Mutating a minibinder against a Burkholderiales copper-binding protein

The target was a copper-binding protein from Burkholderiales.

Target sequence: MRKIAITALVLASLLPAAANAQTAHAAQGIVKKLNAGAGVVTVEHGPVNSLNWPPMTMGFKVKDKALLARLKEGQKMAFEFVQEGGGYVVTKVK

Starting binder sequence: SEKRELRRVIRRILRQRNVPERVRRALRRILRLLDVIEESEEMRRHLRGARYFLELVLRGKVTDRTAAAVLENIYEILVDVKEAESQ

In silico complex, binder last:
């Protein structure tokens, strides 16, 4: 009487990481300051639920110059960002 | 005062044994900045947001990498607000 349990090996470490497998986080807020030269937008944002972040004001990098050119101080925006290196980068503005 | 509350949370984090140097350095920079800022209504909102985030750090709800990155960002914001209010 011998039952062989099928052991599902943990293969998570063997799965190839996608080149762009960064977690996007959604937020909403108001553009408080725009530093076009530095490519930084300061946003007073509401909660970031995916990160359990409270409402606060933070600077975000905007690498896409076409996106940066469309932003204006005082603008309300819904956006997505990723953590990249030592900062946070806007990837999408809705 | 929000400055007093923020100092208290920062000091509690700094007393933890395994605080990475990048996080420790960012916290010390904020502590020094608090000694020279005044609590306008706008500044108080930023200090409150910083304190709420640091309470997450204190409770172990934030990775060290995230804590360091956000705290460095918070420092820059506080400097910007202080400088804007001095003009």
């Amino acid at each position: 009487m011998r039952k062989i349990a099928i052991t599902a090996l943990v293969l998570a470490s063997l799965l190839p990481a996608a080149a762009n497998a960064q977690t996007a986080h959604a937020a909403q807020g108001i553009v408080k300051k725009l530093n076009a030269g530095a490519g930084v937008v300061t946003v007073e944002h509401g909660p970031v639920n995916s990160l359990n972040w409270p409402p606060m004001t933070m600077g975000f990098k905007v690498k896409d110059k076409a996106l940066l050119a469309r932003l204006k101080e005082g603008q309300k925006m819904a956006f997505e960002f990723v953590q990249e290196g030592g900062g946070y980068v806007v990837t999408k503005v809705k | 005062s929000e400055k007093r509350e923020l100092r208290r949370v920062i000091r509690r984090i700094l007393r933890q044994r395994n605080v990475p140097e990048r996080v420790r350095r960012a916290l010390r920079r904020i502590l020094r900045l608090l000694d020279v800022i005044e609590e306008s209504e706008e500044m108080r909102r930023h200090l409150r947001g910083a304190r709420y985030f640091l309470e997450l750090v204190l409770r172990g709800k934030v990775t060290d990498r995230t804590a360091a990155a956000v705290l460095e960002n918070i420092y820059e914001i506080l400097v910007d607000v202080k400088e804007a209010e001095s003009q």

All structures here were modelled, and every effect on binding was predicted from those models rather than measured.

The first step was G49M, in helix 3 of the binder, where the glycine had only grazed target P54, P55 and M56. Compared with the starting design, which served as the template, the variant was predicted to bind worse. It could not be placed reliably on the target, so I can only suppose that a long side chain had too little room there. The mutation was dropped.

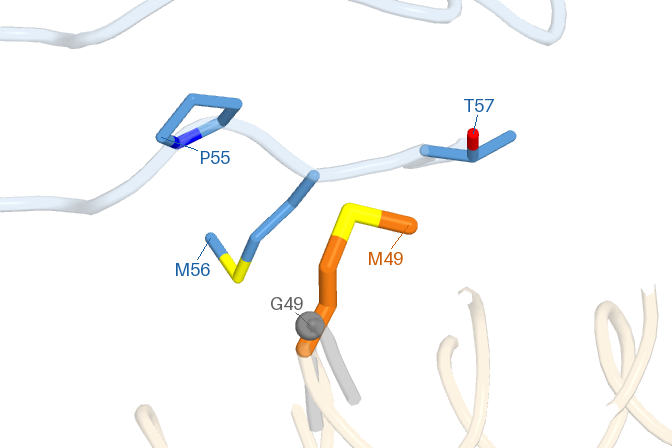
Binder G49M near target P55, M56 and T57, with the old side chain in gray, the new one in orange and target residues in blue. Throughout, dashed lines are the polar contacts of just the one model drawn; only those that persist from model to model count as bonds in the text.

Step two, I77S, changed a helix 4 isoleucine that rested against T57 and M58 in a strand of the target. On the prediction, I'd call it a loser for binding. No dependable bound arrangement emerged, but serine is small and polar, and probably gave up the nonpolar cover that isoleucine had provided. The template stood.

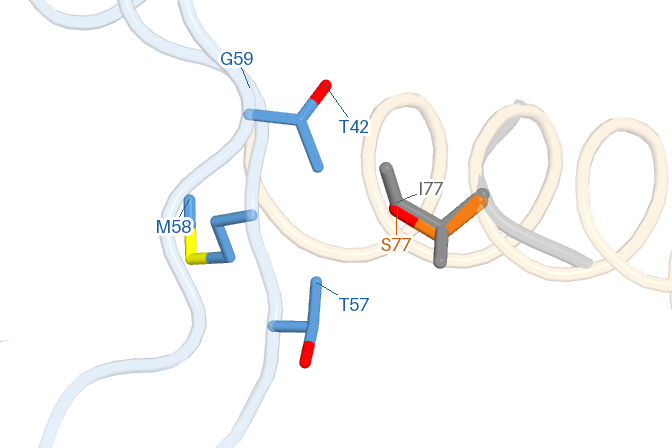
Binder I77S, overlaid on the earlier pose, with target T42, T57, M58 and G59.

Step three paired Y52W in helix 3 with N73E in helix 4. The tyrosine had leaned on target P54, while the asparagine lay against target M58 and hydrogen bonded to the backbone of G59. Once both were changed, the binder was expected to grip more loosely than the template, and neither was kept. Its position was uncertain. Glutamate cannot normally donate a hydrogen bond as asparagine can, which may have mattered, though the larger ring at 52 could also have contributed.

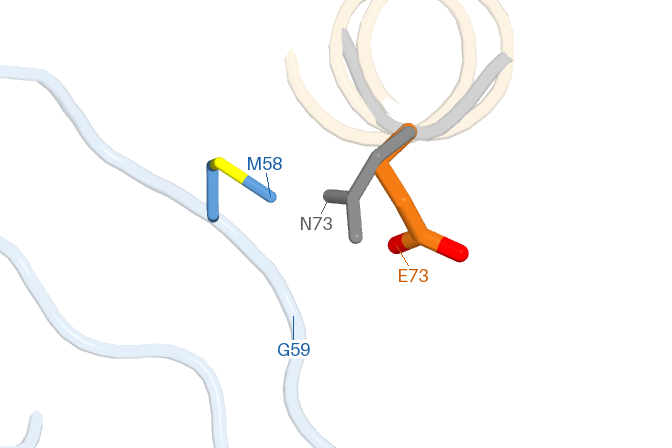
Binder N73E, overlaid on the earlier pose, with target M58 and G59.

Step four combined G49F, at the glycine that skimmed target P54 through M56, with V70R, at a helix 4 valine nestled against target W53, M56 and Y88. In this mutant, predicted binding was greatly diminished, and the template was retained. There were no trustworthy contacts to inspect. A charge among those aromatic and methionine side chains would likely be costly, as might a ring in place of glycine, but the two effects were not separated.

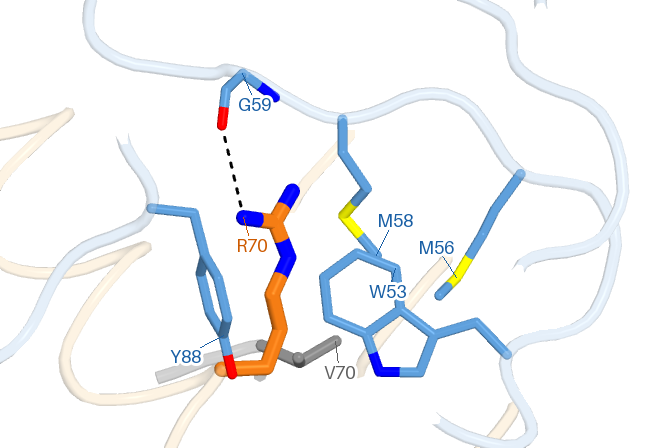
Binder V70R with target W53, M56, M58, G59 and Y88.

Step five made Y52I and I77H, altering the binder's contact with target P54 and its contact with target T57 and M58. With these in place, the computed hold on the target was looser than the template's, so the pair was discarded. The variant had no well-defined placement. A polar histidine ring may have been a poor substitute for an aliphatic chain, although the loss could have come from either site.

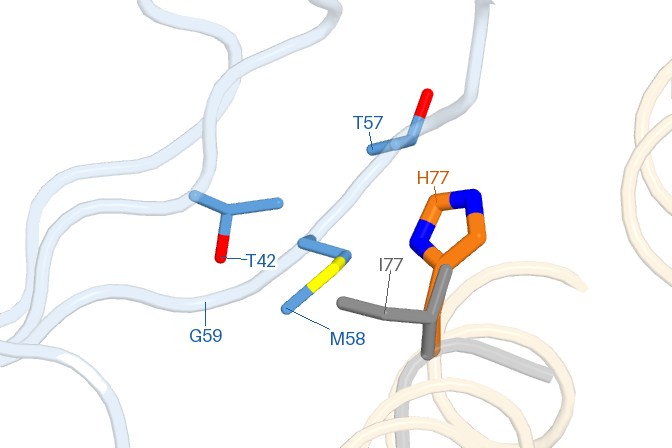
Binder I77H with target T42, T57, M58 and G59.

In step six, Y52W and N73W replaced the tyrosine beside target P54 and the asparagine that met target M58 and G59. Following these mutations, the binder was predicted to bind far more weakly, and the template stayed. The complex could not be modelled with confidence. I suspect that an indole was too large for the spot where asparagine reached the target backbone, but the second tryptophan clouded that reading.

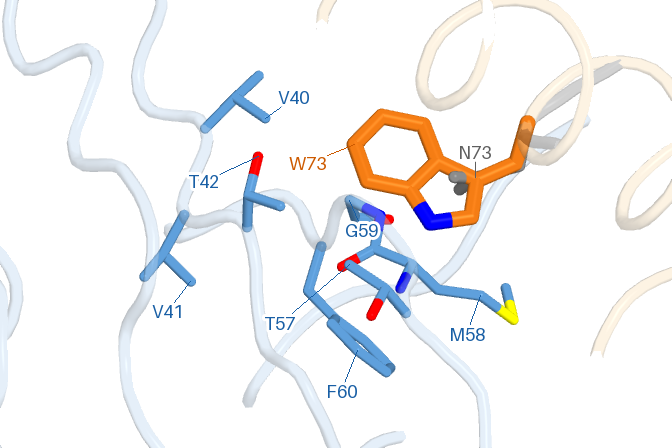
Binder N73W, overlaid on the earlier pose, with target V40 through T42 and T57 through F60.

Step seven put Y52W together with I77S, again at the residues facing target P54 and target T57 and M58. Assessed against the template, its modelled binding was judged worse, and it was set aside. Its position on the target remained unresolved. Since I77S had already lost alone, this said little about the tryptophan.

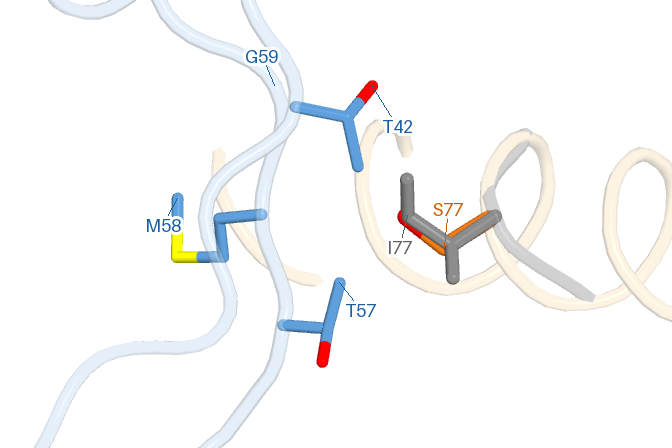
Binder I77S from the paired variant, overlaid on the earlier pose, with target T42, T57, M58 and G59.

Step eight brought R45K and N73Q. The helix 3 arginine had only brushed target E44, whereas the asparagine had its contact with target M58 and its bond to G59. I'd call this pair a predicted loser, and the starting design remained the template. No reliable geometry came out of it. Glutamine keeps the amide but adds a carbon, so the backbone bond may have required asparagine's exact reach, though a cost from R45K was not excluded.

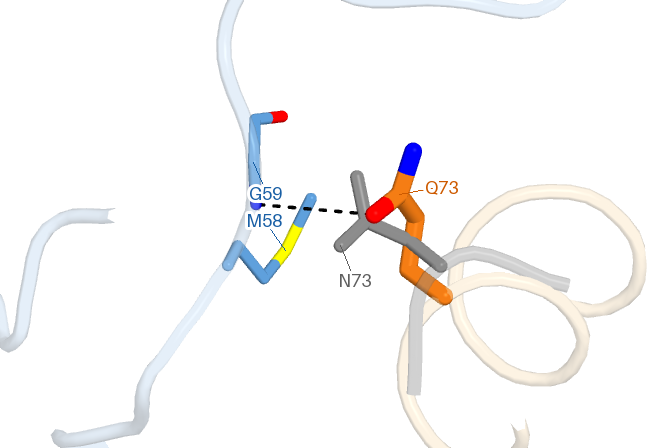
Binder N73Q with target M58 and G59.

Step nine introduced L56Q and E83A. The leucine, in helix 3, had made glancing contact with the target loop at N52, W53 and P54, and the glutamate, in helix 4, had no consistent partner on the target. Together these mutations strongly favored predicted binding, and the variant became the template. Binder Q56 hydrogen bonded to the backbone of target N52. Binder K61, in a loop, also settled against N52 and bonded to it through its own backbone. An amide plausibly suited the exposed polar groups of this target loop better than leucine had, but without either single mutant I cannot deny E83A a share.

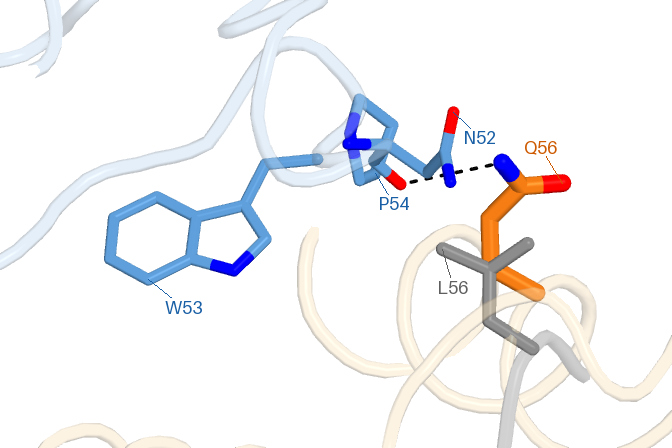
Binder L56Q with target N52, W53 and P54.

Step ten was L78I, at a helix 4 position with no sustained target contact. In the mutant, computed binding was roughly preserved, and the template kept its leucine. The isoleucine did not engage the target either, which probably explains the indifference, although neighboring binder I77 lost its contact with target M58.

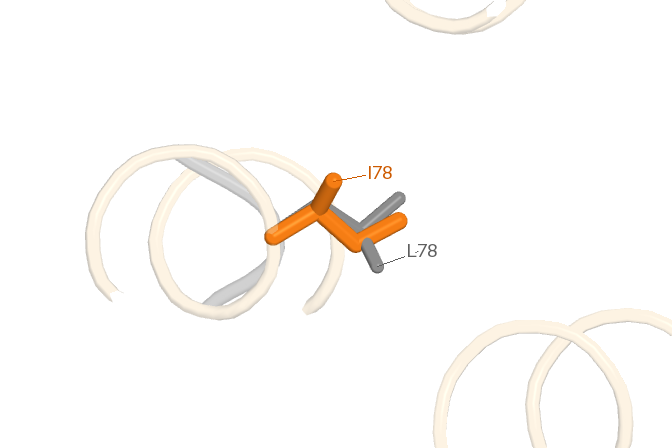
Binder L78I, with the old binder overlaid on the new pose and no target residue near enough to draw.

Step eleven, I77F, replaced an isoleucine that in this template sat against target M58. Once it was made, the binder was expected to grip far more loosely, and it was not carried forward. The model offered no convincing placement. With serine also having lost here, the likely lesson was that hydrophobicity had to come in a suitable size and shape.

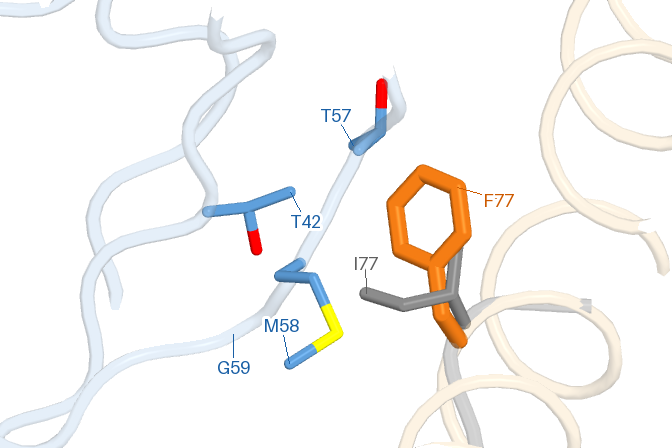
Binder I77F, overlaid on the earlier pose, with target T42, T57, M58 and G59.

Step twelve joined Q56N to R65Y. The glutamine had bonded to the backbone of target N52, and the helix 4 arginine had just reached target Q83. Following the change, the binder was predicted to bind more weakly, so both old residues stayed. Yet binder N56 retained the backbone bond and Y65 lay against target Q83, so the contacts did not explain the loss.

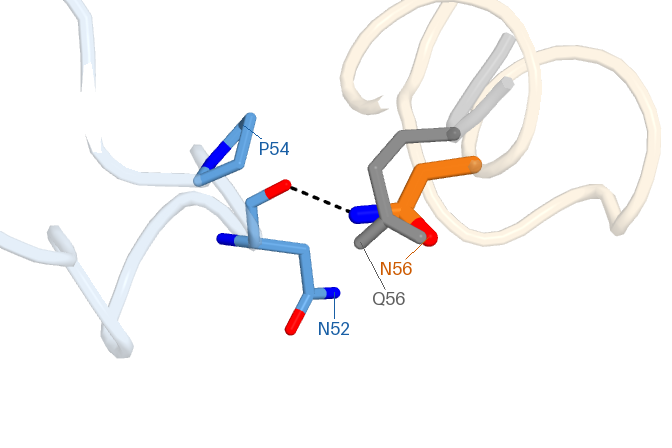
Binder Q56N with target N52 and P54.

Step thirteen was F53K, at a helix 3 phenylalanine seated against target W53, P54 and M56. Weighed against the template, its predicted binding was judged far worse, and it was rejected. The binder adopted a different pose, with the lysine against target M58 and hydrogen bonded to the backbone of G59. I infer that the ring had anchored the binder on a nonpolar patch, and that the new bond was poor compensation.

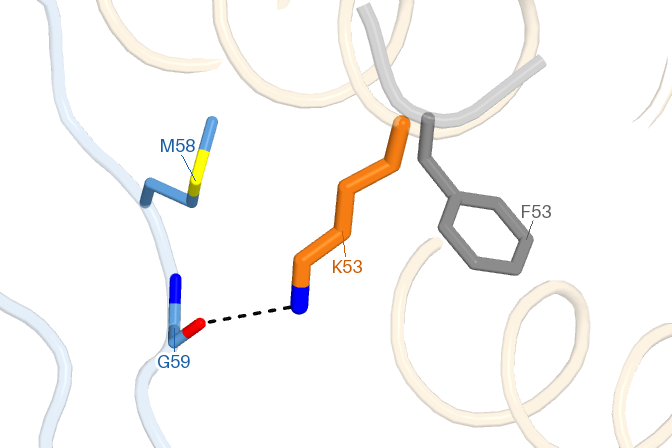
Binder F53K, with the old binder overlaid on the new pose, beside target M58 and G59.

Step fourteen made Y52A and I77L, where the tyrosine had touched target P54 and the isoleucine target M58. I'd call the pair a winner for predicted binding, and both entered the template. Alanine still contacted target P54, so that contact did not need a ring, and leucine now rested on target T57. Leucine may have fitted the strand better by branching farther from its backbone, or the smaller residue at 52 may have eased the approach. Neither mutation was tried alone.

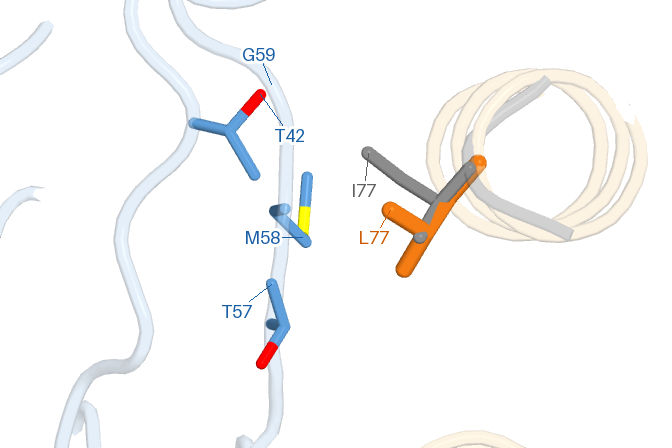
Binder I77L with target T42, T57, M58 and G59.

Step fifteen, A69L, changed a helix 4 alanine that lay against target Y88. This mutation within the binding region favored binding in the model and was carried forward. Leucine kept the contact with target Y88 and extended to Q83 and G86, while binder I74 gained a contact with target M56. The longer nonpolar chain probably filled space that alanine had left open.

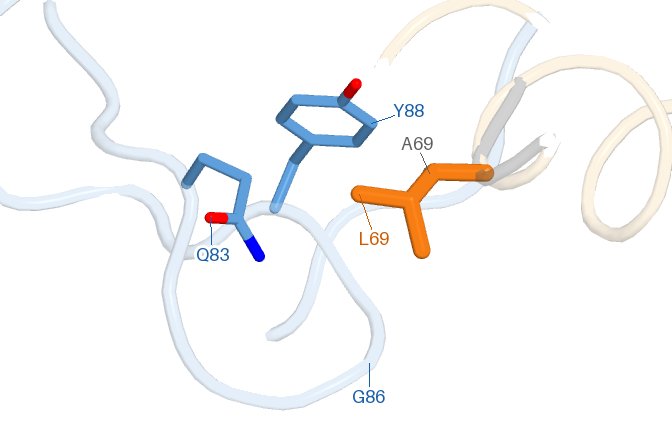
Binder A69L with target Q83, G86 and Y88.

Step sixteen combined N73F and L77Y. The asparagine still touched target M58 and bonded to the G59 backbone, and the leucine sat on target T57. In this mutant, predicted binding was sharply diminished, and the template was unchanged. Binder F73 spread over target T57, M58 and G59 without the hydrogen bond, and Y77 met target T42 and T57. Binder R45 gained a salt bridge to target E44, and binder V70 traded target Y88 for M56. Meanwhile binder H46 and L69 lost target T57 and Q83, respectively. The two rings seemed to have shifted the interface, with the new contacts failing to repay those lost.

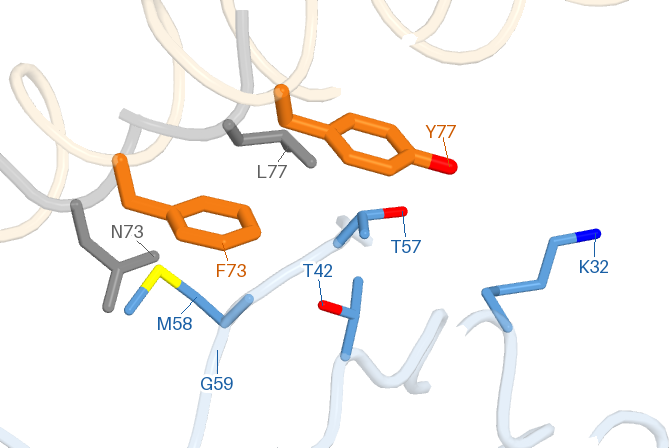
Binder N73F and L77Y with target K32, T42, T57, M58 and G59.

The best design was the one from step fifteen, carrying Y52A, L56Q, A69L, I77L and E83A. It was predicted to bind far better than the start, and its interface was modelled with confidence.

Final binder sequence: SEKRELRRVIRRILRQRNVPERVRRALRRILRLLDVIEESEEMRRHLRGARAFLEQVLRGKVTDRTAALVLENIYELLVDVKAAESQ

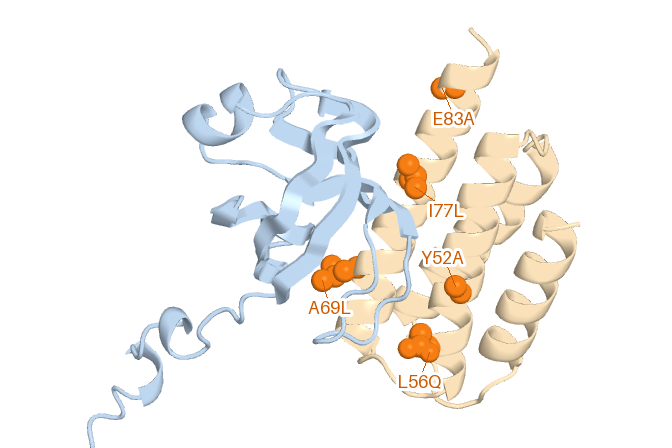
The whole final complex, with the target pale blue, the binder pale orange and the side chains that differ from the start as orange spheres.

Against this target, the predictions favored a nonpolar center supported by hydrogen bonds to the target backbone. At the center, the binder's aromatic F53 covered target W53, P54 and M56, and its compact V70 met target W53, M58 and Y88, with binder T66 and I74 adding to that patch. Medium aliphatic chains suited the flanks, with leucine at binder 69 reaching target Q83, G86 and Y88, and leucine at 77 joining binder H46 on target T57. Amides supplied the backbone bonds, from binder Q56 to target N52 and from binder N73 to target G59. Alanine sufficed at binder 52.

The predictions disfavored bulk at binder 49, lysine at 53, and serine or an aromatic ring at 77. Arginine at 70, asparagine at 56, tryptophan or isoleucine at 52 and every replacement tried for N73 also appeared only in variants predicted to bind worse, though always beside a second mutation, so those warnings are less certain.